Substitutions in a minibinder against a cupin domain protein

The binder covers a surface of strands, loops and a short helix on its target, a cupin domain-containing protein from Alphaproteobacteria. Acidic side chains surround a hydrophobic patch there, and the binder lays its third helix across both. All structures and binding outcomes here come from computation, not measurement.

Target sequence: MAKVIRVSDKSDIQEAPGLDAVAELGIEYGVLAEMPARGLSFAKGRVPSGGTVPMHAGPGDYALFVTAGSGFLTLYNAEGAETDRLRYAPGDLILFPPNSQHGWINDAETDFEWFGVDIAAG

Starting binder: SEEEEERKIRKYIKRLYKTLRKAEKDLREGKFKKVEKSLEKLLEAADYISELAARASPPVRAEFNRLRSQVLYFLFKYHRAKRRRRREEEE

This is the structural model for those sequences.
């Protein structure tokens, strides 16, 4: 059966998990849906105003669509040195190849929010 | 010596990978309390080692960063699994 899952928190949704704090990263994160047989996980995330997220990476591809807020994506080499700092804005699609070490700086007065698809390493 | 210190860091990284693999197995088997104990150890050790790794050679820093990223990613997997379990128990 088709499902409608509202990524924003502005309306009623039938299957909307709350956001859990992931304190080690400074992220609030909630899984919206999963297709385990295809290795897919769909989620929403949030970094509060003034928040930063330290360097981290996932083992598979990750596609992230910015739904609110503007700030910086920080990129790192394998040794942990920052190599780039890229601005993001609502409507941007950001693609992370496997093991792309990155972080976030939300120095804005509003929250940074996103919708993301985690593609399991195969 | 620097060589001896880096050898100790690499040995510690290997032990942490072993702990992570055990935690991953325990999670697949639904042993959440065991996973939580392993996560506590992993996160505490990662914080402690990060200072040592920052002074290490580039290859060792890269090894540590890979471990740390895998621990943090496992944390996301743990939260997803725990949320699924709570929903099943409420149904």
């Amino acid at each position: 059966m088709a499902k409608v899952i509202r990524v924003s928190d502005k309306s009623d949704i039938q299957e909307a998990p709350g956001l859990d704090a992931v304190a080690e990263l400074g992220i609030e994160y909630g899984v919206l849906a999963e297709m385990p047989a295809r290795g897919l996980s769909f989620a929403k995330g949030r970094v509060p105003s003034g928040g930063t997220v330290p360097m981290h990476a996932g083992p598979g591809d990750y596609a992230l669509f910015v739904t609110a807020g503007s700030g910086f994506l920080t990129l790192y080499n394998a040794e942990g040195a920052e190599t780039d700092r890229l601005r993001y804005a609502p409507g941007d699609l950001i693609l992370f190849p496997p093991n792309s070490q990155h972080g976030w700086i939300n120095d804005a007065e509003t929250d940074f929010e996103w919708f993301g698809v985690d593609i399991a390493a195969g | 010596s620097e060589e001896e210190e880096e050898r100790k860091i690499r040995k510690y990284i290997k032990r942490l990978y072993k702990t992570l693999r055990k935690a991953e197995k325990d999670l697949r088997e639904g042993k959440f309390k065991k996973v939580e104990k392993s996560l506590e150890k992993l996160l505490e050790a990662a914080d402690y080692i990060s200072e040592l790794a920052a002074r290490a050679s580039p290859p060792v820093r890269a090894e540590f960063n890979r471990l740390r990223s895998q621990v943090l990613y496992f944390l996301f997997k743990y939260h997803r699994a725990k949320r699924r379990r709570r929903r099943e128990e409420e149904e």

Every substitution is in the binder. Each design is built on and compared with the parent sequence, the best one so far.

Design 1. Alanine 62 to arginine comes with arginine 80 to lysine, both in the third helix. Ala62 touches target Ala78, while Arg80 contacts target Val31, hydrogen-bonds to Ser41 and pairs with Asp118. In a word, the prediction is worse. Arg62 gains a salt bridge to target Glu79, but Lys80 trades the target's Ser41 and Asp118 for Glu34, which may cost more.

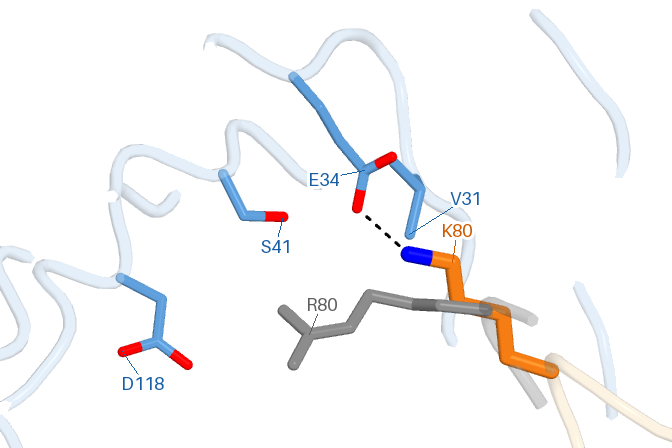
Arginine 80 to lysine near target Val31, Glu34, Ser41 and Asp118, with the old side chain gray, the new one orange and target residues blue. Only one of the repeated predictions is pictured each time, with dashes for its possible hydrogen bonds; the text goes by what most predictions agree on, which may be fewer bonds.

Design 2. Arginine 61 to aspartate and arginine 68 to tyrosine replace a contact with target Glu79 and a hydrogen bond to the backbone of target Met55. They likely make a far looser binder, and the complex cannot be modelled reliably. Aspartate may repel the glutamate, and tyrosine probably cannot reproduce the backbone bond.

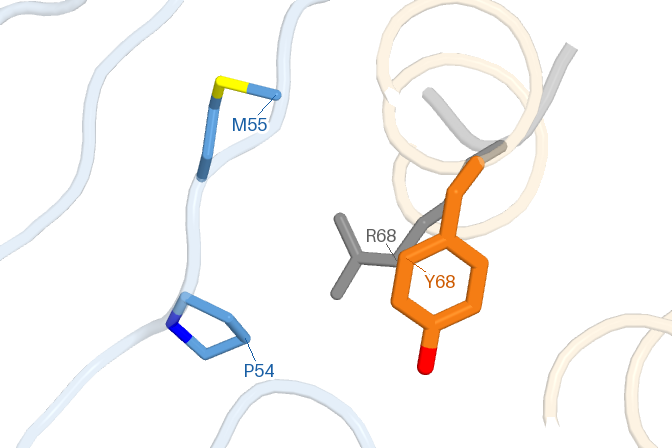
Arginine 68 to tyrosine near target Pro54 and Met55.

Design 3. Leucine 72 to glutamate alters a residue resting against target Leu25 and His56, and arginine 86 to phenylalanine alters the partner of target Asp20. Next to the parent sequence, this variant is predicted to bind far worse. No dependable arrangement emerges, but burying a carboxylate and giving up a salt bridge are both plausible costs.

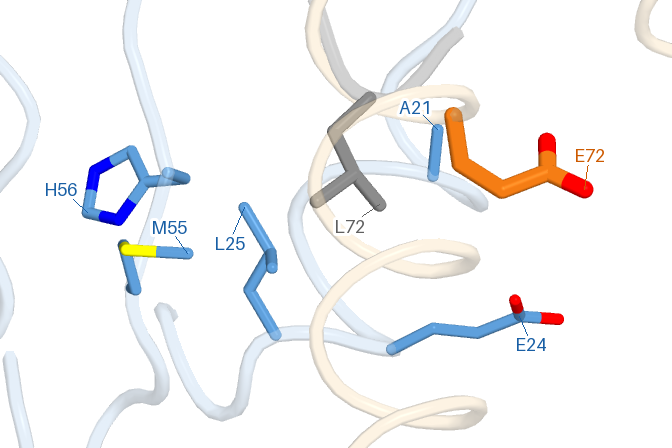
Leucine 72 to glutamate near target Glu24, Leu25 and His56.

Design 4. Leucine 72 to tyrosine, at the contact with target Leu25 and His56, accompanies arginine 80 to lysine, beside target Ser41 and Asp118. The pair is expected to render the binder less potent. Tyr72 keeps only target Leu25, Lys80 again turns to target Glu34, and the binder's Asn65 and Arg68 lose bonds to the target backbone. The recurring lysine is suspect, though never tested alone.

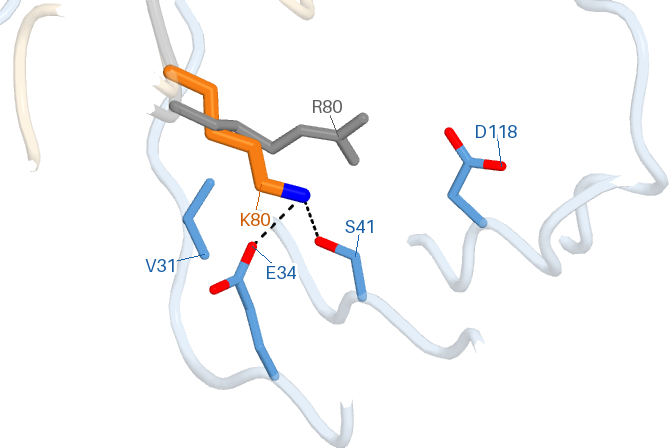
Arginine 80 to lysine near target Val31, Glu34, Ser41 and Asp118.

Design 5. Serine 50 to lysine lies in the second helix, without lasting target contact, while serine 69 to asparagine changes a residue bonded to the backbone of target Ala57. The predicted verdict is better. Asn69 keeps that bond and adds one to target Gln101, probably because its amide reaches farther. Lys50 stays clear of the target, and both substitutions are carried forward.

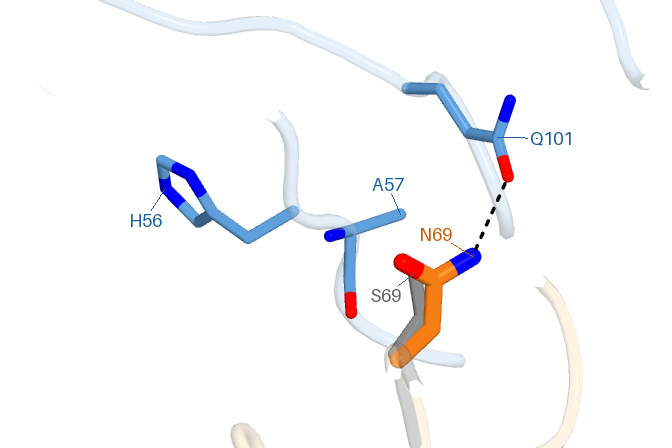
Serine 69 to asparagine near target His56, Ala57 and Gln101.

Design 6. This combines arginine 61 to proline, leucine 72 to lysine and phenylalanine 76 to leucine. The old residues touch, respectively, the target's Glu79, its Leu25, and its patch of Val22, Leu25 and Tyr29. Binding is likely far looser, with no trustworthy model of the complex. Proline could distort the helix, and lysine brings charge to a hydrophobic contact.

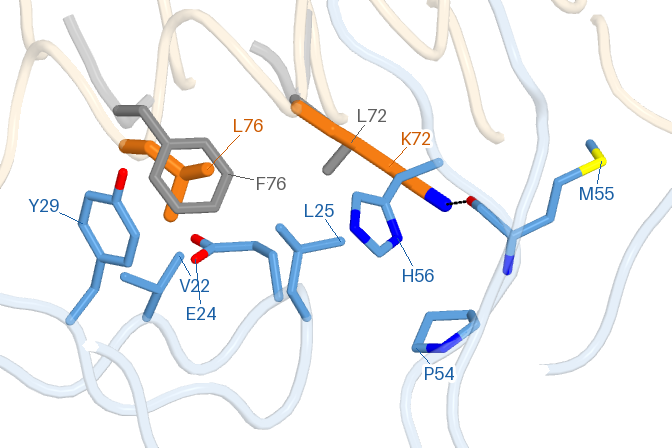
Phenylalanine 76 to leucine and leucine 72 to lysine near target Val22, Leu25, Tyr29 and His56.

Design 7. Leucine 43 to phenylalanine changes the second helix where it meets target Glu24, and alanine 62 to arginine changes the contact with target Ala78. This variant is predicted to bind better than the parent sequence. Phe43 stays against target Glu24, and Arg62 adds a salt bridge to target Glu79, although the binder's Arg84 loses its bridge to target Glu34. Both are kept, and the result points further to Lys80 as the liability in design 1.

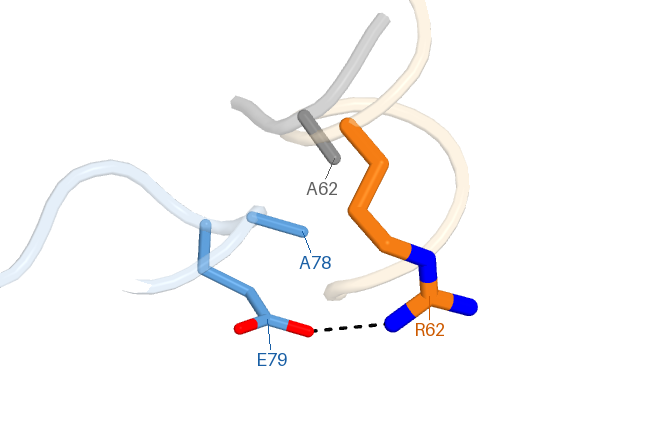
Alanine 62 to arginine near target Ala78 and Glu79.

Design 8. Phenylalanine 76 to tyrosine is paired with arginine 83 to isoleucine. Phe76 covers target Val22, Leu25, Ile27 and Tyr29, while Arg83 binds target Asp20 and the backbone of Leu19. The modelled binder is less potent. It shifts on the surface, with Tyr76 meeting target Tyr29 and Asp118, and Ile83 meeting target Val31. The hydroxyl may suit the hydrophobic patch poorly, and isoleucine cannot replace the polar bonds.

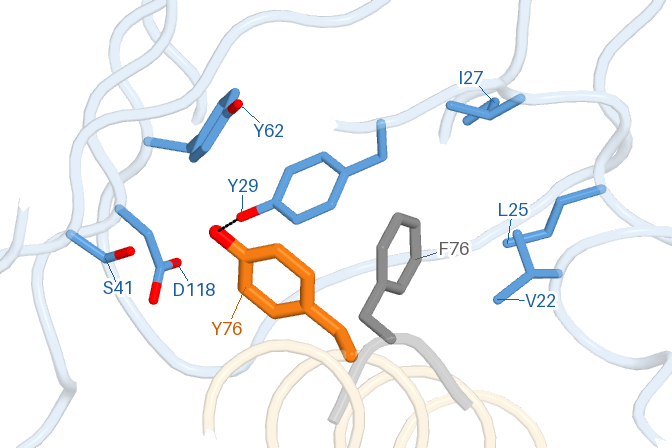
Phenylalanine 76 to tyrosine near target Val22, Leu25, Ile27, Tyr29 and Asp118.

Design 9. The substitutions are proline 58 to lysine, asparagine 65 to histidine and histidine 79 to lysine. Pro58 touches target Glu79, Asn65 bonds to the backbone of target Ala78 and Glu79, and His79 meets target Val22 and Glu24. I would sum up the prediction as far worse. Lys58 retains its contact, but His65 loses the bond to target Ala78, and Lys79 leaves target Val22 while pairing with Glu24. Close fit may matter more here than added charge.

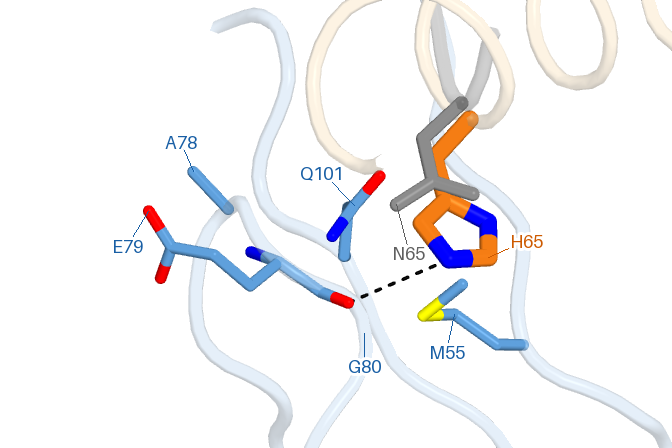
Asparagine 65 to histidine near target Met55, Ala78, Glu79 and Gly80.

Design 10. Tyrosine 73 to phenylalanine comes with arginine 87 to lysine. Tyr73 lies against target Gly58 and Pro59 and hydrogen-bonds to Asp118, whereas Arg87 only grazes target Pro17. The binder is likely looser than the parent sequence. Phe73 keeps just target Pro59, and Lys87 makes no lasting contact, so the missing hydroxyl is the likelier cause.

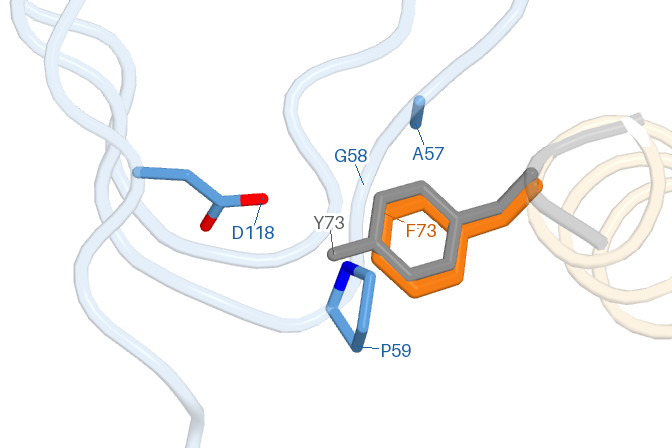
Tyrosine 73 to phenylalanine near target Gly58, Pro59 and Asp118.

Design 11. Arginine 61 to tyrosine changes a neighbour of target Glu79, and leucine 72 to phenylalanine a neighbour of target Leu25 and His56. Predicted binding is far worse. Both rings keep these contacts, and Phe72 adds target Glu24, but the binder's Arg62 and Asn65 loosen their hold on target Glu79. Losing positive charge beside that glutamate may be responsible.

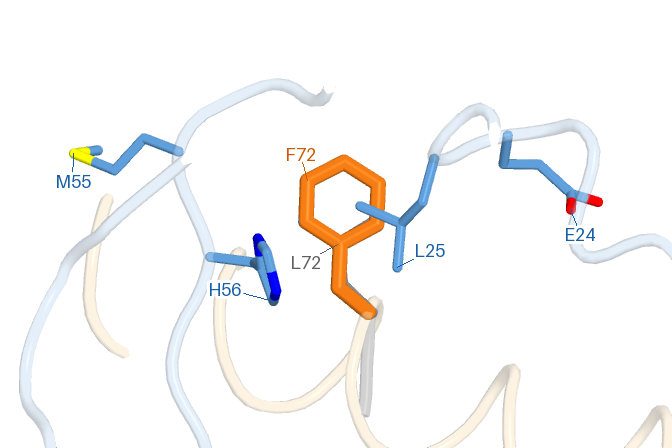
Leucine 72 to phenylalanine near target Glu24, Leu25 and His56.

Design 12. Arginine 68 to isoleucine is joined by arginine 84 to tyrosine. Arg68 bonds to the backbone of target Met55, and Arg84 has no stable partner in this parent. The pair is expected to make the binder far less potent. Neither new residue engages the target, which suggests that the backbone bond matters, though reduced positive charge could contribute.

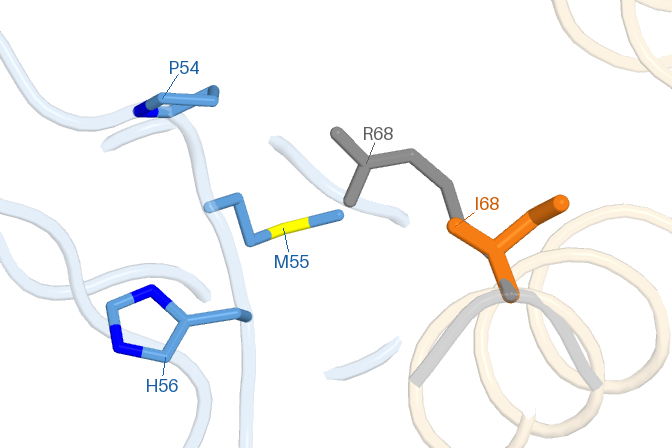
Arginine 68 to isoleucine near target Pro54, Met55 and His56.

Design 13. Arginine 68 to isoleucine, at the bond to target Met55, now comes with arginine 84 to proline and arginine 87 to glutamate, where the old residues make little or no contact. The computed verdict is far worse. None of the replacements holds the target. The backbone bond is again missing, and proline may also disrupt the end of the helix.

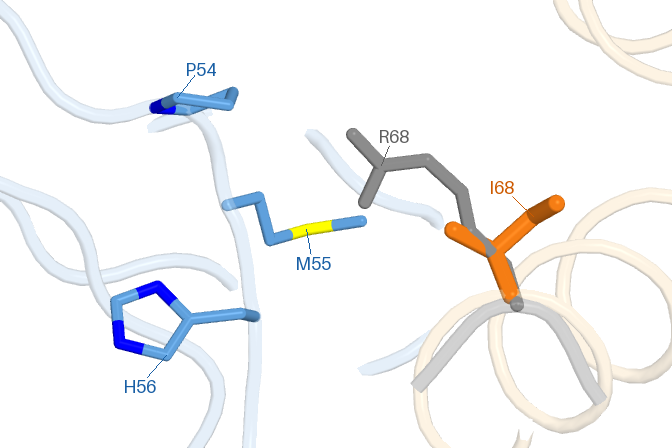
Arginine 68 to isoleucine beside target Pro54, Met55 and His56.

Design 14. Here we have asparagine 65 to arginine, arginine 68 to tyrosine and leucine 72 to tyrosine. The first two old residues bond to the target backbone at Ala78, Glu79 and Met55, and Leu72 touches target Leu25 and His56. The result is likely a far looser binder. Tyr72 adds target Glu24, but Arg65 and Tyr68 make none of the backbone bonds, which probably outweighs that gain.

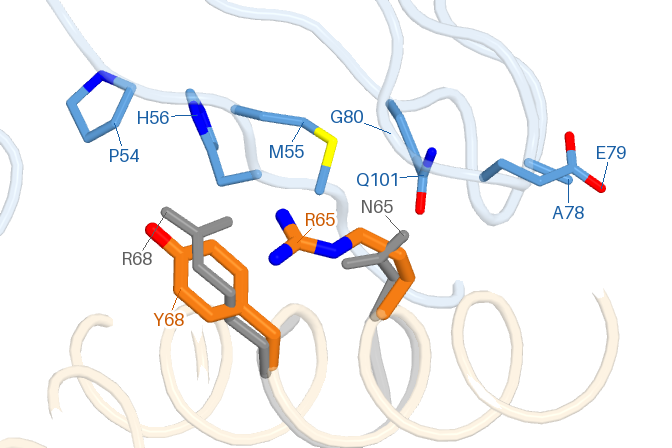
Asparagine 65 to arginine and arginine 68 to tyrosine near target Pro54, Met55, Ala78 and Glu79.

Design 15. Arginine 62 to lysine changes the residue paired with target Glu79, and leucine 75 to histidine one lying against target Glu24. Beside the parent sequence, this variant is predicted to bind far worse. Lys62 reaches only target Ala78, suggesting that the salt bridge needs arginine's length. His75 hydrogen-bonds to target Glu24, but nearby hydrophobic contacts thin out.

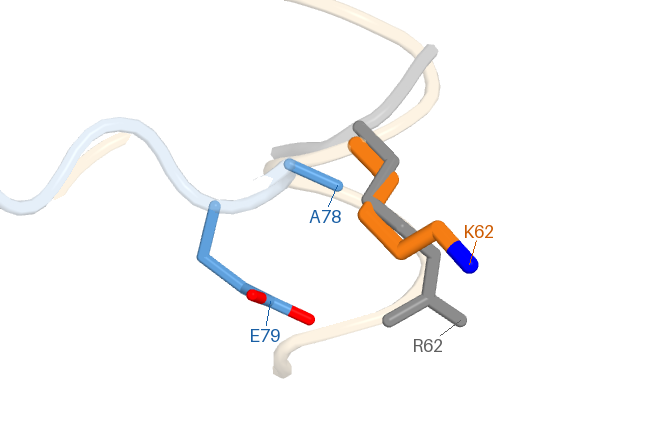
Arginine 62 to lysine near target Ala78 and Glu79.

Design 16. This brings proline 59 to lysine, leucine 72 to tyrosine and phenylalanine 76 to methionine. Pro59 is off the interface, Leu72 touches target Leu25 and His56, and Phe76 covers the target's hydrophobic patch. The modelled binder is more potent, and all three are carried forward. Lys59 makes no contact, Tyr72 adds target Glu24, and Met76 holds target Val22, Leu25 and Tyr29 while releasing Ile27. Flexible methionine may make room for the ring, though Tyr72's earlier failures could simply reflect its companions.

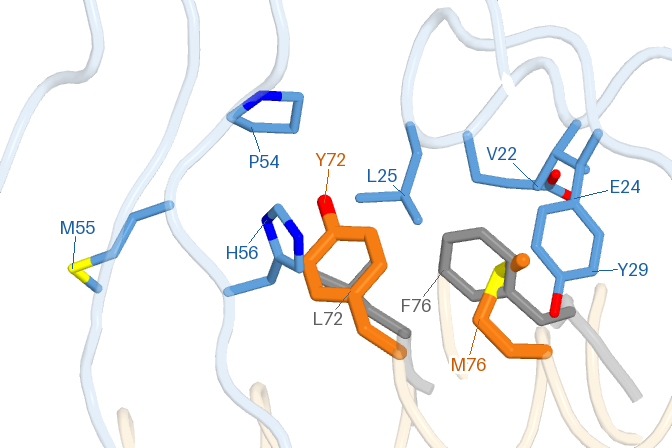
Phenylalanine 76 to methionine and leucine 72 to tyrosine near target Val22, Glu24, Leu25, Tyr29 and His56.

Design 17. Phenylalanine 43 to asparagine and leucine 75 to methionine both alter contacts with target Glu24, and Leu75 also touches target Val22. In a word, predicted binding is worse. Both replacements merely brush the glutamate, and the binder's Arg68 loses its backbone bond. This edge seems to need snug hydrophobic packing.

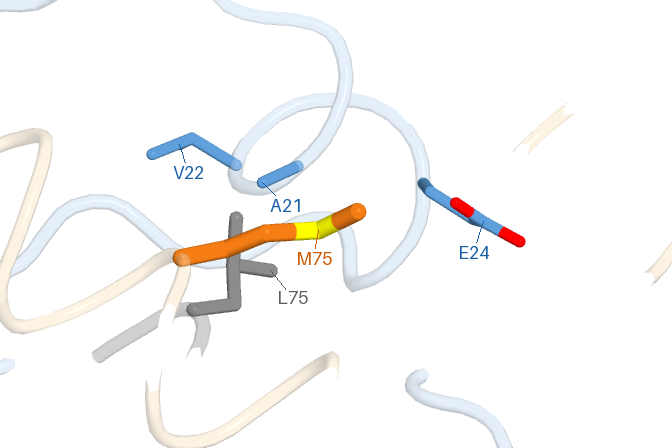
Leucine 75 to methionine near target Ala21, Val22 and Glu24.

Design 18. Glutamate 5 to methionine and tyrosine 17 to tryptophan lie in the first helix, off the interface, while proline 58 to alanine changes a faint contact with target Glu79. The binder is likely neither appreciably tighter nor looser. Ala58 is just as peripheral and the other two stay clear, so the parent sequence stands.

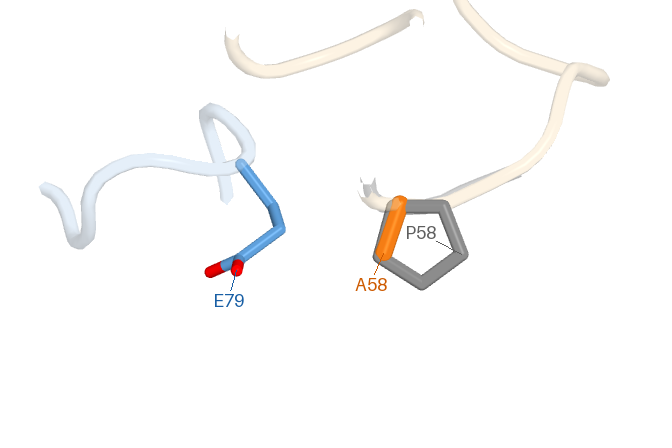
Proline 58 to alanine near target Glu79.

Design 19. Glutamate 44 to alanine changes a second-helix residue with no lasting target contact, and arginine 61 to lysine changes one touching target Glu79. The variant is predicted to bind about as well as the parent sequence, which is retained. Ala44 makes no contact, and Lys61 keeps both contact and charge, which may be all this position needs.

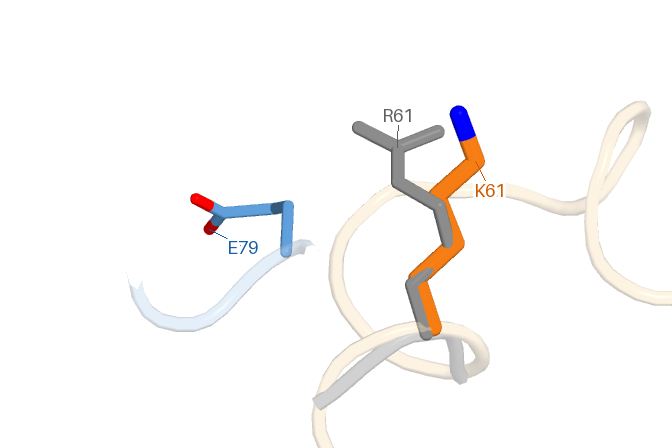
Arginine 61 to lysine near target Glu79.

The best overall is design 16, with a confidently modelled interface and far better predicted binding than the start. It carries Phe43, Lys50, Lys59, Arg62, Asn69, Tyr72 and Met76.

Final binder: SEEEEERKIRKYIKRLYKTLRKAEKDLREGKFKKVEKSLEKLFEAADYIKELAARASPKVRREFNRLRNQVYYFLMKYHRAKRRRRREEEE

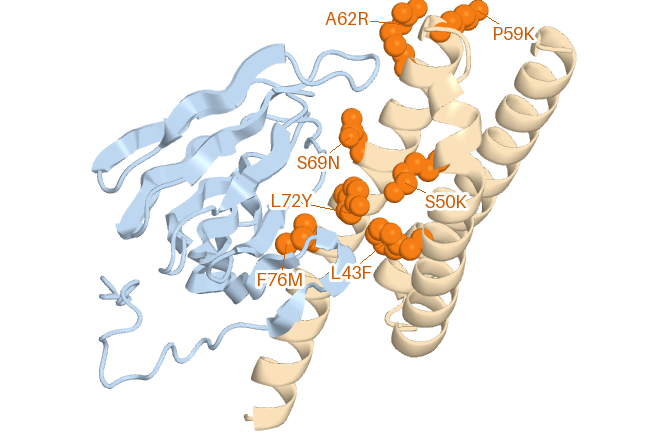
The final complex, with the target pale blue, the binder pale orange and side chains that differ from the start as orange spheres.

Since substitutions came in groups, preferences at single positions are inferences. The predictions favor a hydrophobic centre over the target's Val22, Glu24, Leu25 and Tyr29, supplied by the binder's Phe43, Tyr72, Leu75 and Met76. Around it they favor well-placed hydrogen bonds: binder Asn65 and Arg68 to the target backbone, Asn69 to target Ala57 and Gln101, and Tyr73 to target Asp118. Toward the ends of the helix they favor positive charge, with arginine or lysine at binder position 61 and arginine at 62 facing target Glu79, and arginine at 80 facing target Asp118. Binder Arg84 and Arg86 complete the rim against target Glu34 and Asp20.

The predictions argue against charge at binder position 72, polar residues at 43 and 75, lysine at 62 or 80, and new prolines within the third helix. Most consistently, they disfavor replacing Asn65 or Arg68, whose bonds to the target backbone no tested substitute fully reproduces.